Mutating a nanobody against an ORF6C domain-containing protein

The target was an ORF6C domain-containing protein from Bacillales: MNTLKVISHEGQFVTESRDVAEMVDQQHKELLRTIRGYTGILTSAGLRSSDFFIPYTYQDAKKEIRPSFLLSRRGCDMVANKMIGQKGVLFTAAYVTRFEEMEKALNAPKLLSPSEQLKASMRLSLETSGDVEVLKGDVAELKEKVENQITLDHGEQRRLQRGIASRVYEVEKDVEIRKRLFSELHREIKDRFAVTSYKDVKRQDLQSAIRYVEAWIPKQK

The starting binder was a nanobody: QVQLVESGGGLVQAGGSLRLSCAASGFISSDDYMAWFRRAPGKEREFVAYIITSDGNTEYTDSVKGRFTISRDHAKNTVSLQMNSLRPEDTAVYYCAKLGDDDDSPSTYWGQGTRVTVSA

The predicted pose of the binder on its target:
Amino acid sequence: MNTLKVISHEGQFVTESRDVAEMVDQQHKELLRTIRGYTGILTSAGLRSSDFFIPYTYQDAKKEIRPSFLLSRRGCDMVANKMIGQKGVLFTAAYVTRFEEMEKALNAPKLLSPSEQLKASMRLSLETSGDVEVLKGDVAELKEKVENQITLDHGEQRRLQRGIASRVYEVEKDVEIRKRLFSELHREIKDRFAVTSYKDVKRQDLQSAIRYVEAWIPKQK
Amino acid sequence: QVQLVESGGGLVQAGGSLRLSCAASGFISSDDYMAWFRRAPGKEREFVAYIITSDGNTEYTDSVKGRFTISRDHAKNTVSLQMNSLRPEDTAVYYCAKLGDDDDSPSTYWGQGTRVTVSA
Repeated sequence: MNTLKVISHEGQFVTESRDVAEMVDQQHKELLRTIRGYTGILTSAGLRSSDFFIPYTYQDAKKEIRPSFLLSRRGCDMVANKMIGQKGVLFTAAYVTRFEEMEKALNAPKLLSPSEQLKASMRLSLETSGDVEVLKGDVAELKEKVENQITLDHGEQRRLQRGIASRVYEVEKDVEIRKRLFSELHREIKDRFAVTSYKDVKRQDLQSAIRYVEAWIPKQK
Repeated sequence: QVQLVESGGGLVQAGGSLRLSCAASGFISSDDYMAWFRRAPGKEREFVAYIITSDGNTEYTDSVKGRFTISRDHAKNTVSLQMNSLRPEDTAVYYCAKLGDDDDSPSTYWGQGTRVTVSA
């Protein structure tokens, strides 16, 4: 059974004419023509047609603006009252049930904490659509992508810097030669770890970078 | 192809009146809605009124009922919006539009807009 979507609009519960048309298996433009007939009669009688039908618009799949209506419960009653047979009964059952549920939710004492109520609502929605498994997979994938992109923090950067300096000082005492060796070692780290700066080395690669530096031998000795 | 050109905007004191006009060039189908929308500063474009080409039926948003009147001149292919009892909250750029009646209809056509400013 199709669940009729009822929303709050400016303090009033309403349902959109496309949803009504779908439920009663009627072309939306034909329903709009019917509703306009009703609004004309209501206006001629000096009644406030917006208590039943609020002129509205929607954006279609091509992003074009199209006419619609929002129907209050009174609007739904009027449409249903002119229907005969099974469609009328099913439509009436759907909107009466849904509007009553919305009204009860407003007046019910709060039996669950806000967190519990949110969790229950999310669980029901996800279980209805069957999306819980997909969402869990997507979250895990995103978490892994984020962690695999984490680069060295300030302390880790300093540890690698100290390693580089210690190794260069260990293999060479001449200041001018050290300058060349620093450039060479930095280049090798960037090449080996596919980064443009040693600061961009991934955290997961830190120990590998340290071991590489500790075992490093200059090309031209 | 349809081109829509609005005119008649301007500055008016609260309680005053303005008449907007929209000249349409090109084909207007009997199923088309001719409409006015408005965009107030910092807000989304909102529906104001429409008139249906085939039967002349009109609809208005609640905030303008009784103050605004939409009309159409078939011979001149124009749509007008008579705005009476203007309020500062009516300040907006007003757009003329041609809407098709469903998803299978041609694209919506828009004018470039005419500015209406209502001073307190």

All structures and binding outcomes here were computed, not measured. Residues are numbered sequentially along each chain, not by an antibody scheme, and belong to the binder unless labelled as the target's.

The site centred on a target strand, E64 to P67, and nearby helical residues, including the basic target K29 and R36. The acidic CDR3 hydrogen-bonded along the strand and formed a salt bridge to target K29. Y33 in CDR1 and I52 in CDR2 met target R36, while framework residues F37 and W110 rested against target I65.

The first mutant combined N57->S and L99->F, and the prediction was a probable improvement. Position 57 made no lasting contact in either form. Leucine 99 had touched only target I65, whereas phenylalanine covered target I65, R66 and P67, and D101 also gained contact with target P67. The broader ring plausibly explained the gain, although it was not tested alone. This mutant became the working design.

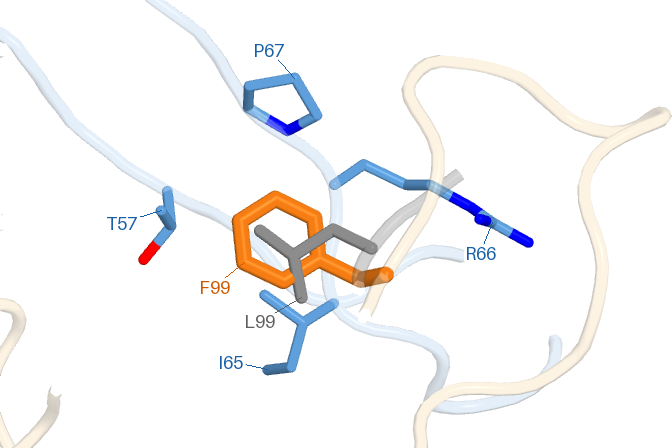
L99->F beside target T57, I65, R66 and P67, with the old side chain gray, the new one orange and target residues blue. Only one of the repeated predictions is pictured each time, with dashes for its possible hydrogen bonds; the description keeps to bonds found in a majority of the models.

Y33->K with D103->E was likely a large setback. Y33 had hydrogen-bonded to target R36 and leaned on target P67, while D103 lay near the like-charged target D60. The mutant could not be placed reliably, so its contacts were unknown, but lysine may have repelled the arginine, and glutamate kept the negative charge. Neither mutation was retained.

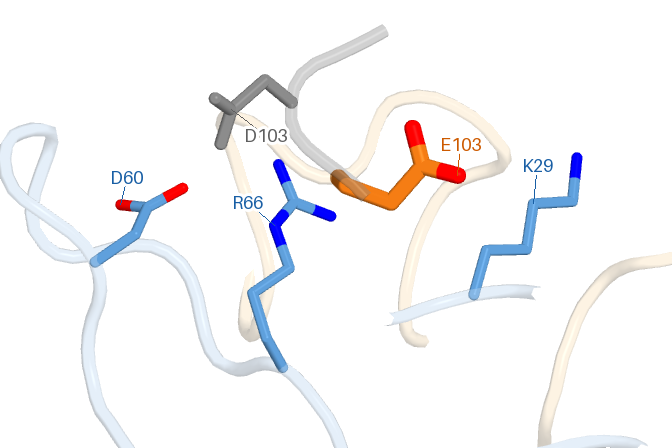
D103->E laid onto the earlier pose, with target K29, D60 and R66.

The binder bearing G100->P and D102->E was predicted to engage the target less tightly than the working design, and was dropped. Proline, which lacks a backbone NH, replaced glycine's backbone hydrogen bond to target R66 with packing. D102 had made a salt bridge to target K29 and a backbone bond to target R66, but the longer glutamate only grazed them and target H28. F47 also lost contact with target T57.

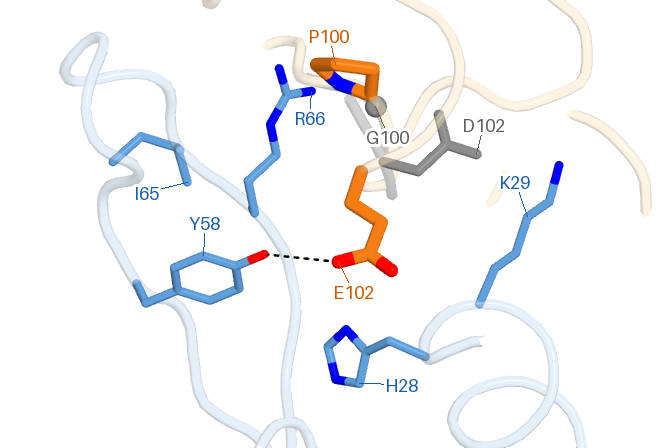
G100->P and D102->E with target H28, K29, Y58, I65 and R66.

For Y50->R with G100->S, affinity was estimated to be lower than that of the working design. Tyrosine had only brushed target R36 and F69, whereas arginine hydrogen-bonded to the backbone of target Y56 and S68. Serine preserved the backbone bond to target R66, with which D103 gained a salt bridge. However, E59 lost its bond to target T39, and D102 its bonds to target K29 and R66. Those losses apparently outweighed the gains, and the pair was discarded.

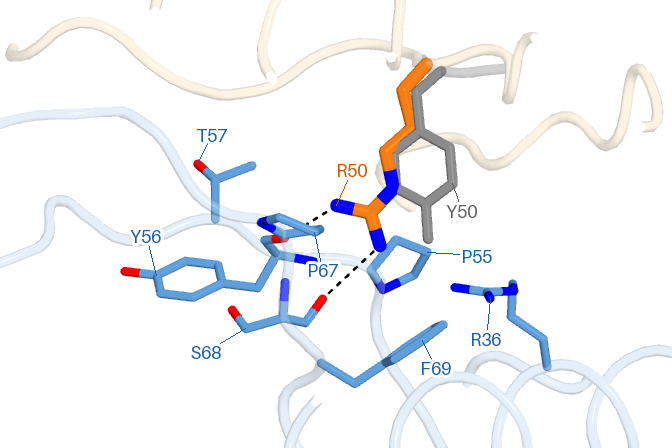
Y50->R with target R36, P55, Y56, T57, P67, S68 and F69.

Once Y33->W and D101->P were introduced, the binder was expected to bind far more loosely, so both were left behind. No dependable pose emerged. Tryptophan lacked the hydroxyl tyrosine could offer target R36, and proline may have distorted the loop where D101 had touched target K29 and P67.

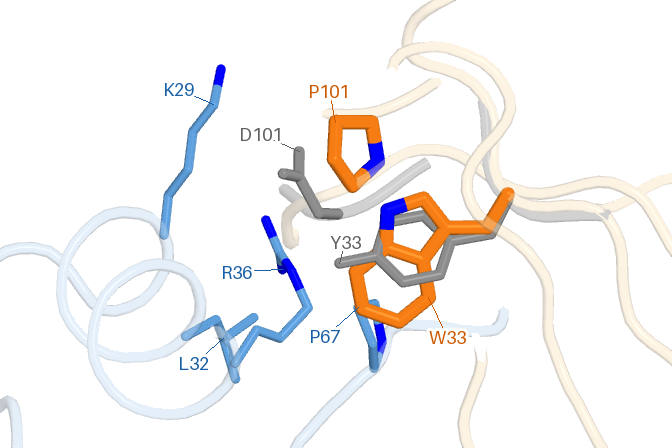
Y33->W and D101->P laid onto the earlier pose, with target K29, L32, R36 and P67.

Relative to the working design, S105->A with T108->R made the modelled interaction much weaker and its geometry uncertain. S105 had only skimmed target R66, but T108 had hydrogen-bonded to target E64 and the backbone of target I65. A long arginine perhaps could not reproduce that close fit. The working design stood.

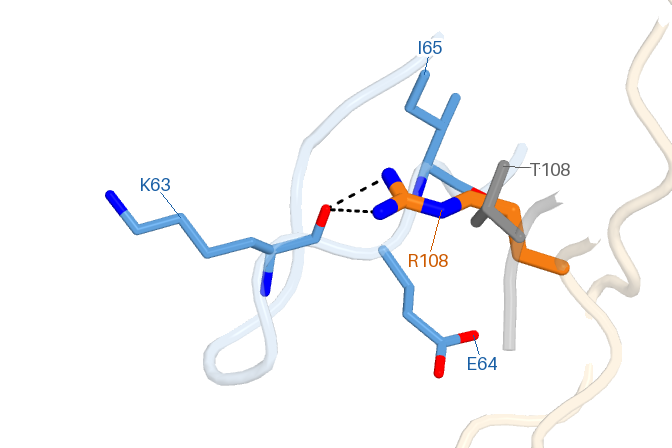
T108->R with target K63, E64 and I65.

For Y33->N with Y50->P, the prediction was a probable severe impairment, with no credible placement. Asparagine was presumably too short to span target R36 and P67. Y50 had made only light contact, but proline could have disturbed the binder's own strand. Both were rejected.

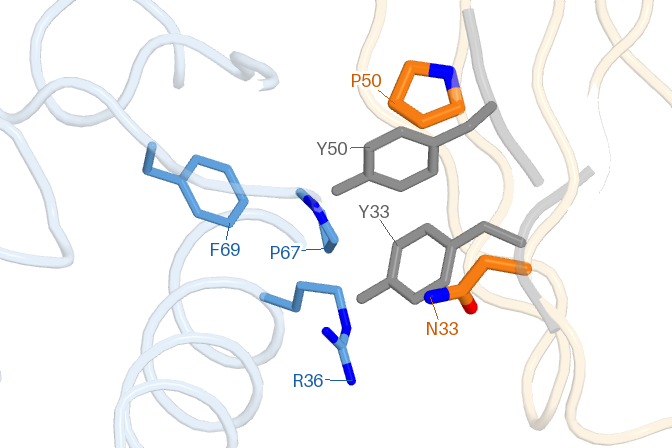
Y33->N and Y50->P laid onto the earlier pose, with target R36, P67 and F69.

E59->I with G100->Q was likely a major setback and was not kept. E59 had hydrogen-bonded to target T39 while lying against target P55 and F69, and isoleucine's side chain could offer only packing. Without a trustworthy pose, the fate of the backbone bond from position 100 to target R66 was unknown.

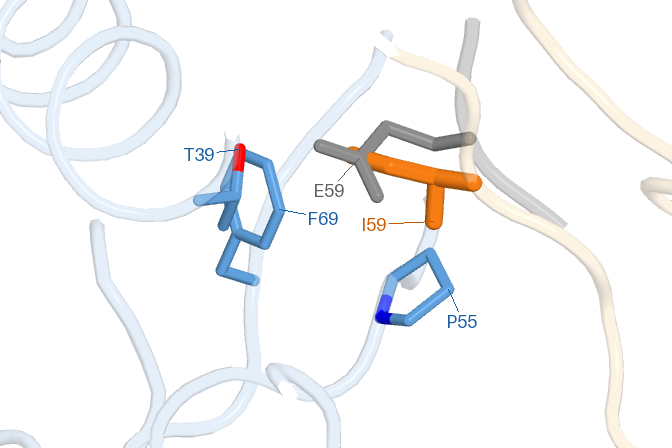
E59->I with target T39, P55 and F69.

Carrying G100->F and T108->K, the binder was computed to hold the target far less tightly than the working design, and was set aside. Its placement was unresolved. Lysine removed the threonine hydroxyl beside target E64 and I65, and phenylalanine added bulk near target R66. Either could have been responsible.

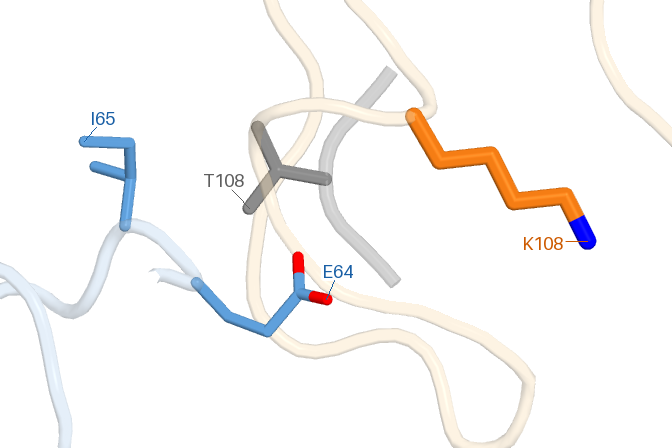
T108->K laid onto the earlier pose, with target E64 and I65.

With I52->E and S105->D, estimated affinity fell far below that of the working design, which stayed unchanged. I52 had lain against target R36 and S105 near target R66, yet acids beside these arginines yielded no convincing pose. Nonpolar contact at position 52 may have mattered more than charge, or another aspartate may have strained the already acidic CDR3.

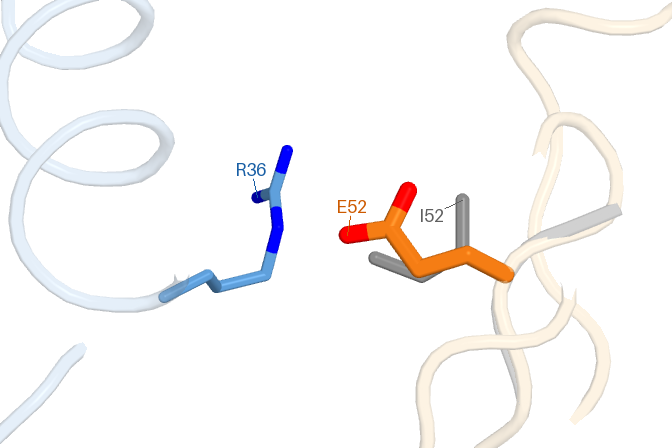
I52->E laid onto the earlier pose, with target R36.

Once I52->V and G100->H were introduced, the binder was predicted to bind more tightly. The smaller valine still touched target R36, which gained a salt bridge from D55 and a hydrogen bond from S57. Histidine gave up glycine's backbone bond and only brushed target R66 and S183. D31 gained a salt bridge to target K29 and D103 escaped the like charge of target D60, although F47 and D101 lost packing on target T57 and K29, respectively. The benefit seemed indirect, arising from better charge pairing nearby. Both mutations joined the working design.

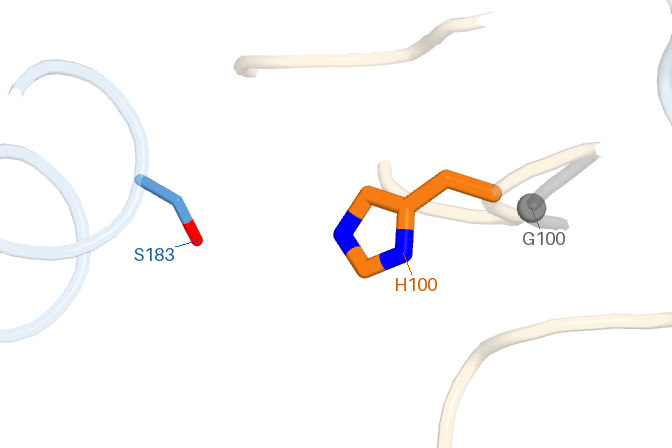
G100->H with target S183, the old binder laid onto the new pose.

Against this new working design, E59->D with D101->E made the predicted interaction far weaker, and neither was kept. E59 had reached target T39, while D101 now had a backbone bond to target K29 and a salt bridge to target R66. Both charges were preserved, yet no reliable pose remained, suggesting that length mattered at one or both positions.

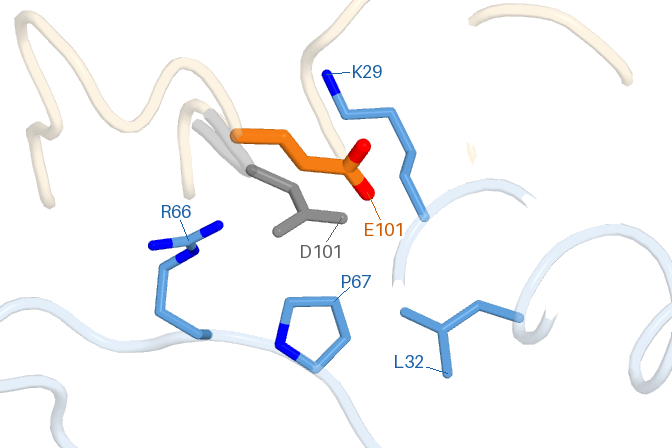
D101->E laid onto the earlier pose, with target K29, L32, R66 and P67.

D31->A with Y33->F was modelled as a probable large impairment and discarded. Alanine removed the charge that had paired with target K29, and phenylalanine removed the hydroxyl available to target R36. The mutant could not be positioned with confidence, and either loss might have explained the result.

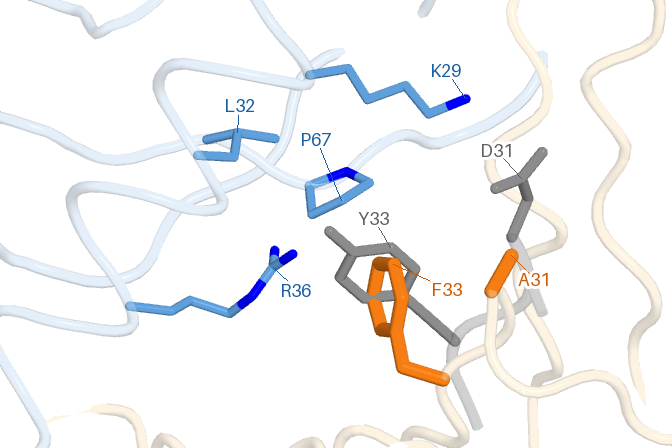
D31->A and Y33->F with target K29, L32, R36 and P67.

S57->N with D101->P was likely a serious setback, so the working design held. In a shifted pose, asparagine still bonded to target R36, now at its backbone. Proline touched target K29 and P67, but positions 101 and 103 both lost salt bridges to target R66, and P106 left target K62 and E64. A new backbone bond from H100 to target R66 and packing of D102 on target K29 apparently did not compensate.

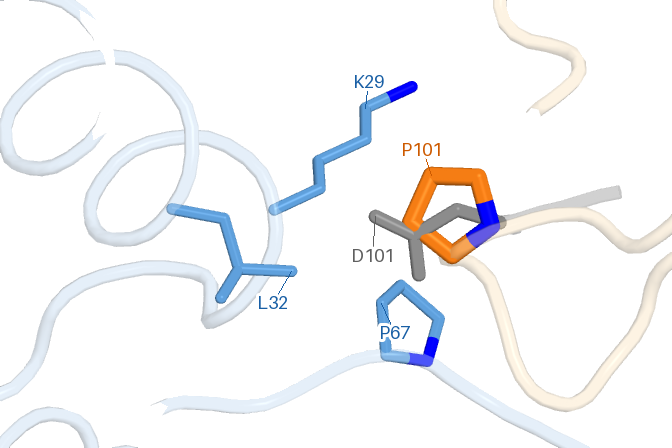
D101->P with target K29, L32 and P67, the old binder laid onto the new pose.

The binder bearing D101->W and D104->S was expected to engage the target much less tightly than the working design, and was dropped. Tryptophan lay against target K29 and P67, but the same two salt bridges and the P106 contacts vanished, while H100 again gained its backbone bond. D104 had contacted target K62, H186, S197 and Y198, whereas serine found no stable partner. Removing either acid could have been costly.

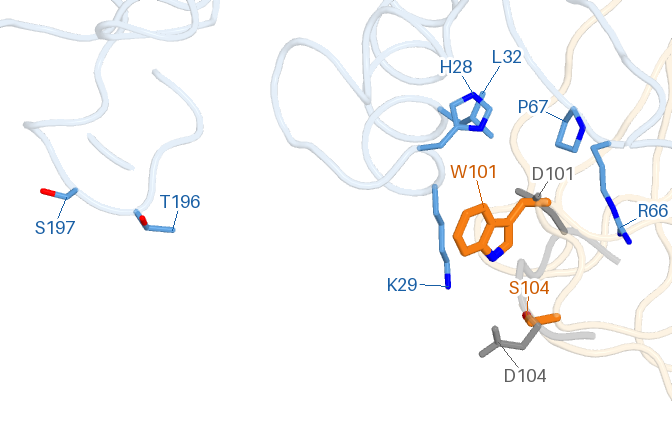
D101->W and D104->S with target H28, K29, L32, R66, P67, T196 and S197.

For Y33->W with E59->L, affinity was estimated to be far lower than that of the working design, and the pair was not adopted. No firm pose was found. The more hydrophobic replacements probably sacrificed the hydrogen bonds to target R36 and T39.

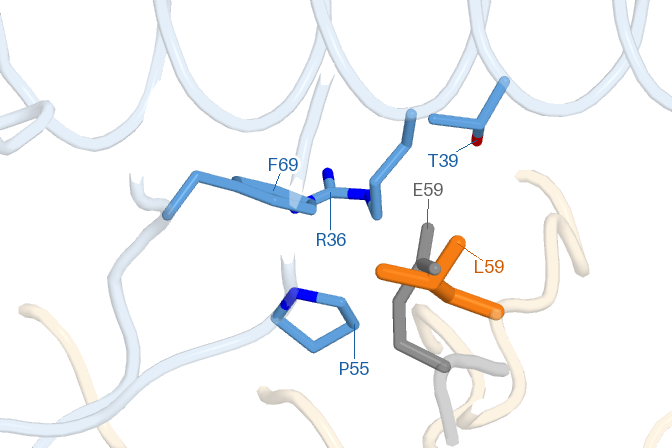
E59->L with target R36, T39, P55 and F69.

Relative to the working design, Y33->Q with F99->A made the computed interaction much weaker, and both were rejected. The new contacts could not be established, but two rings that had covered target P67 were gone, and alanine was presumably too small to span target I65 and R66.

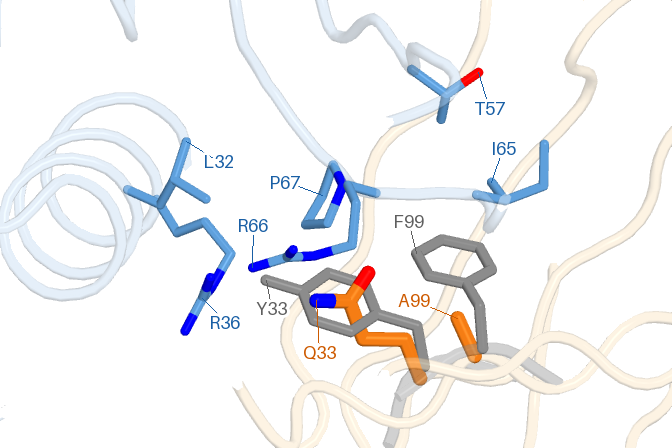
Y33->Q and F99->A laid onto the earlier pose, with target L32, R36, T57, I65, R66 and P67.

The best design carried I52->V, N57->S, L99->F and G100->H. It was predicted to be far better than the start, with moderate confidence in its interface.

Its sequence was: QVQLVESGGGLVQAGGSLRLSCAASGFISSDDYMAWFRRAPGKEREFVAYIVTSDGSTEYTDSVKGRFTISRDHAKNTVSLQMNSLRPEDTAVYYCAKFHDDDDSPSTYWGQGTRVTVSA

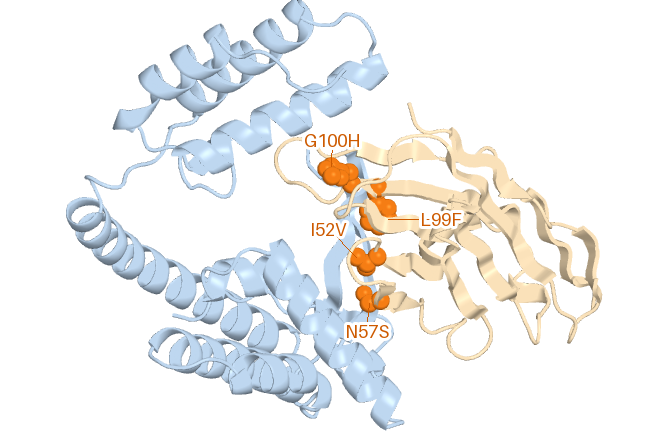
The final complex, with the target pale blue, the binder pale orange and side chains differing from the start as orange spheres.

Because mutations came in pairs, the lessons for single positions remained inferences. Along the target strand from E64 to P67, the predictions favored aromatic cover from F99 and W110 and close hydrogen bonding from T108. Around target R36, they favored tyrosine at 33, a compact nonpolar valine at 52, and polar support from D55 and S57, with glutamate at 59 reaching target T39. Aspartates at 31 and 101 to 103 paired with target K29, R66 and K190, while D104 reached target S197 and Y198. Histidine was the only replacement at 100 found in an improved mutant. The predictions argued against replacing Y33, placing long basic residues at 108, and removing or resizing the acids that contacted the target.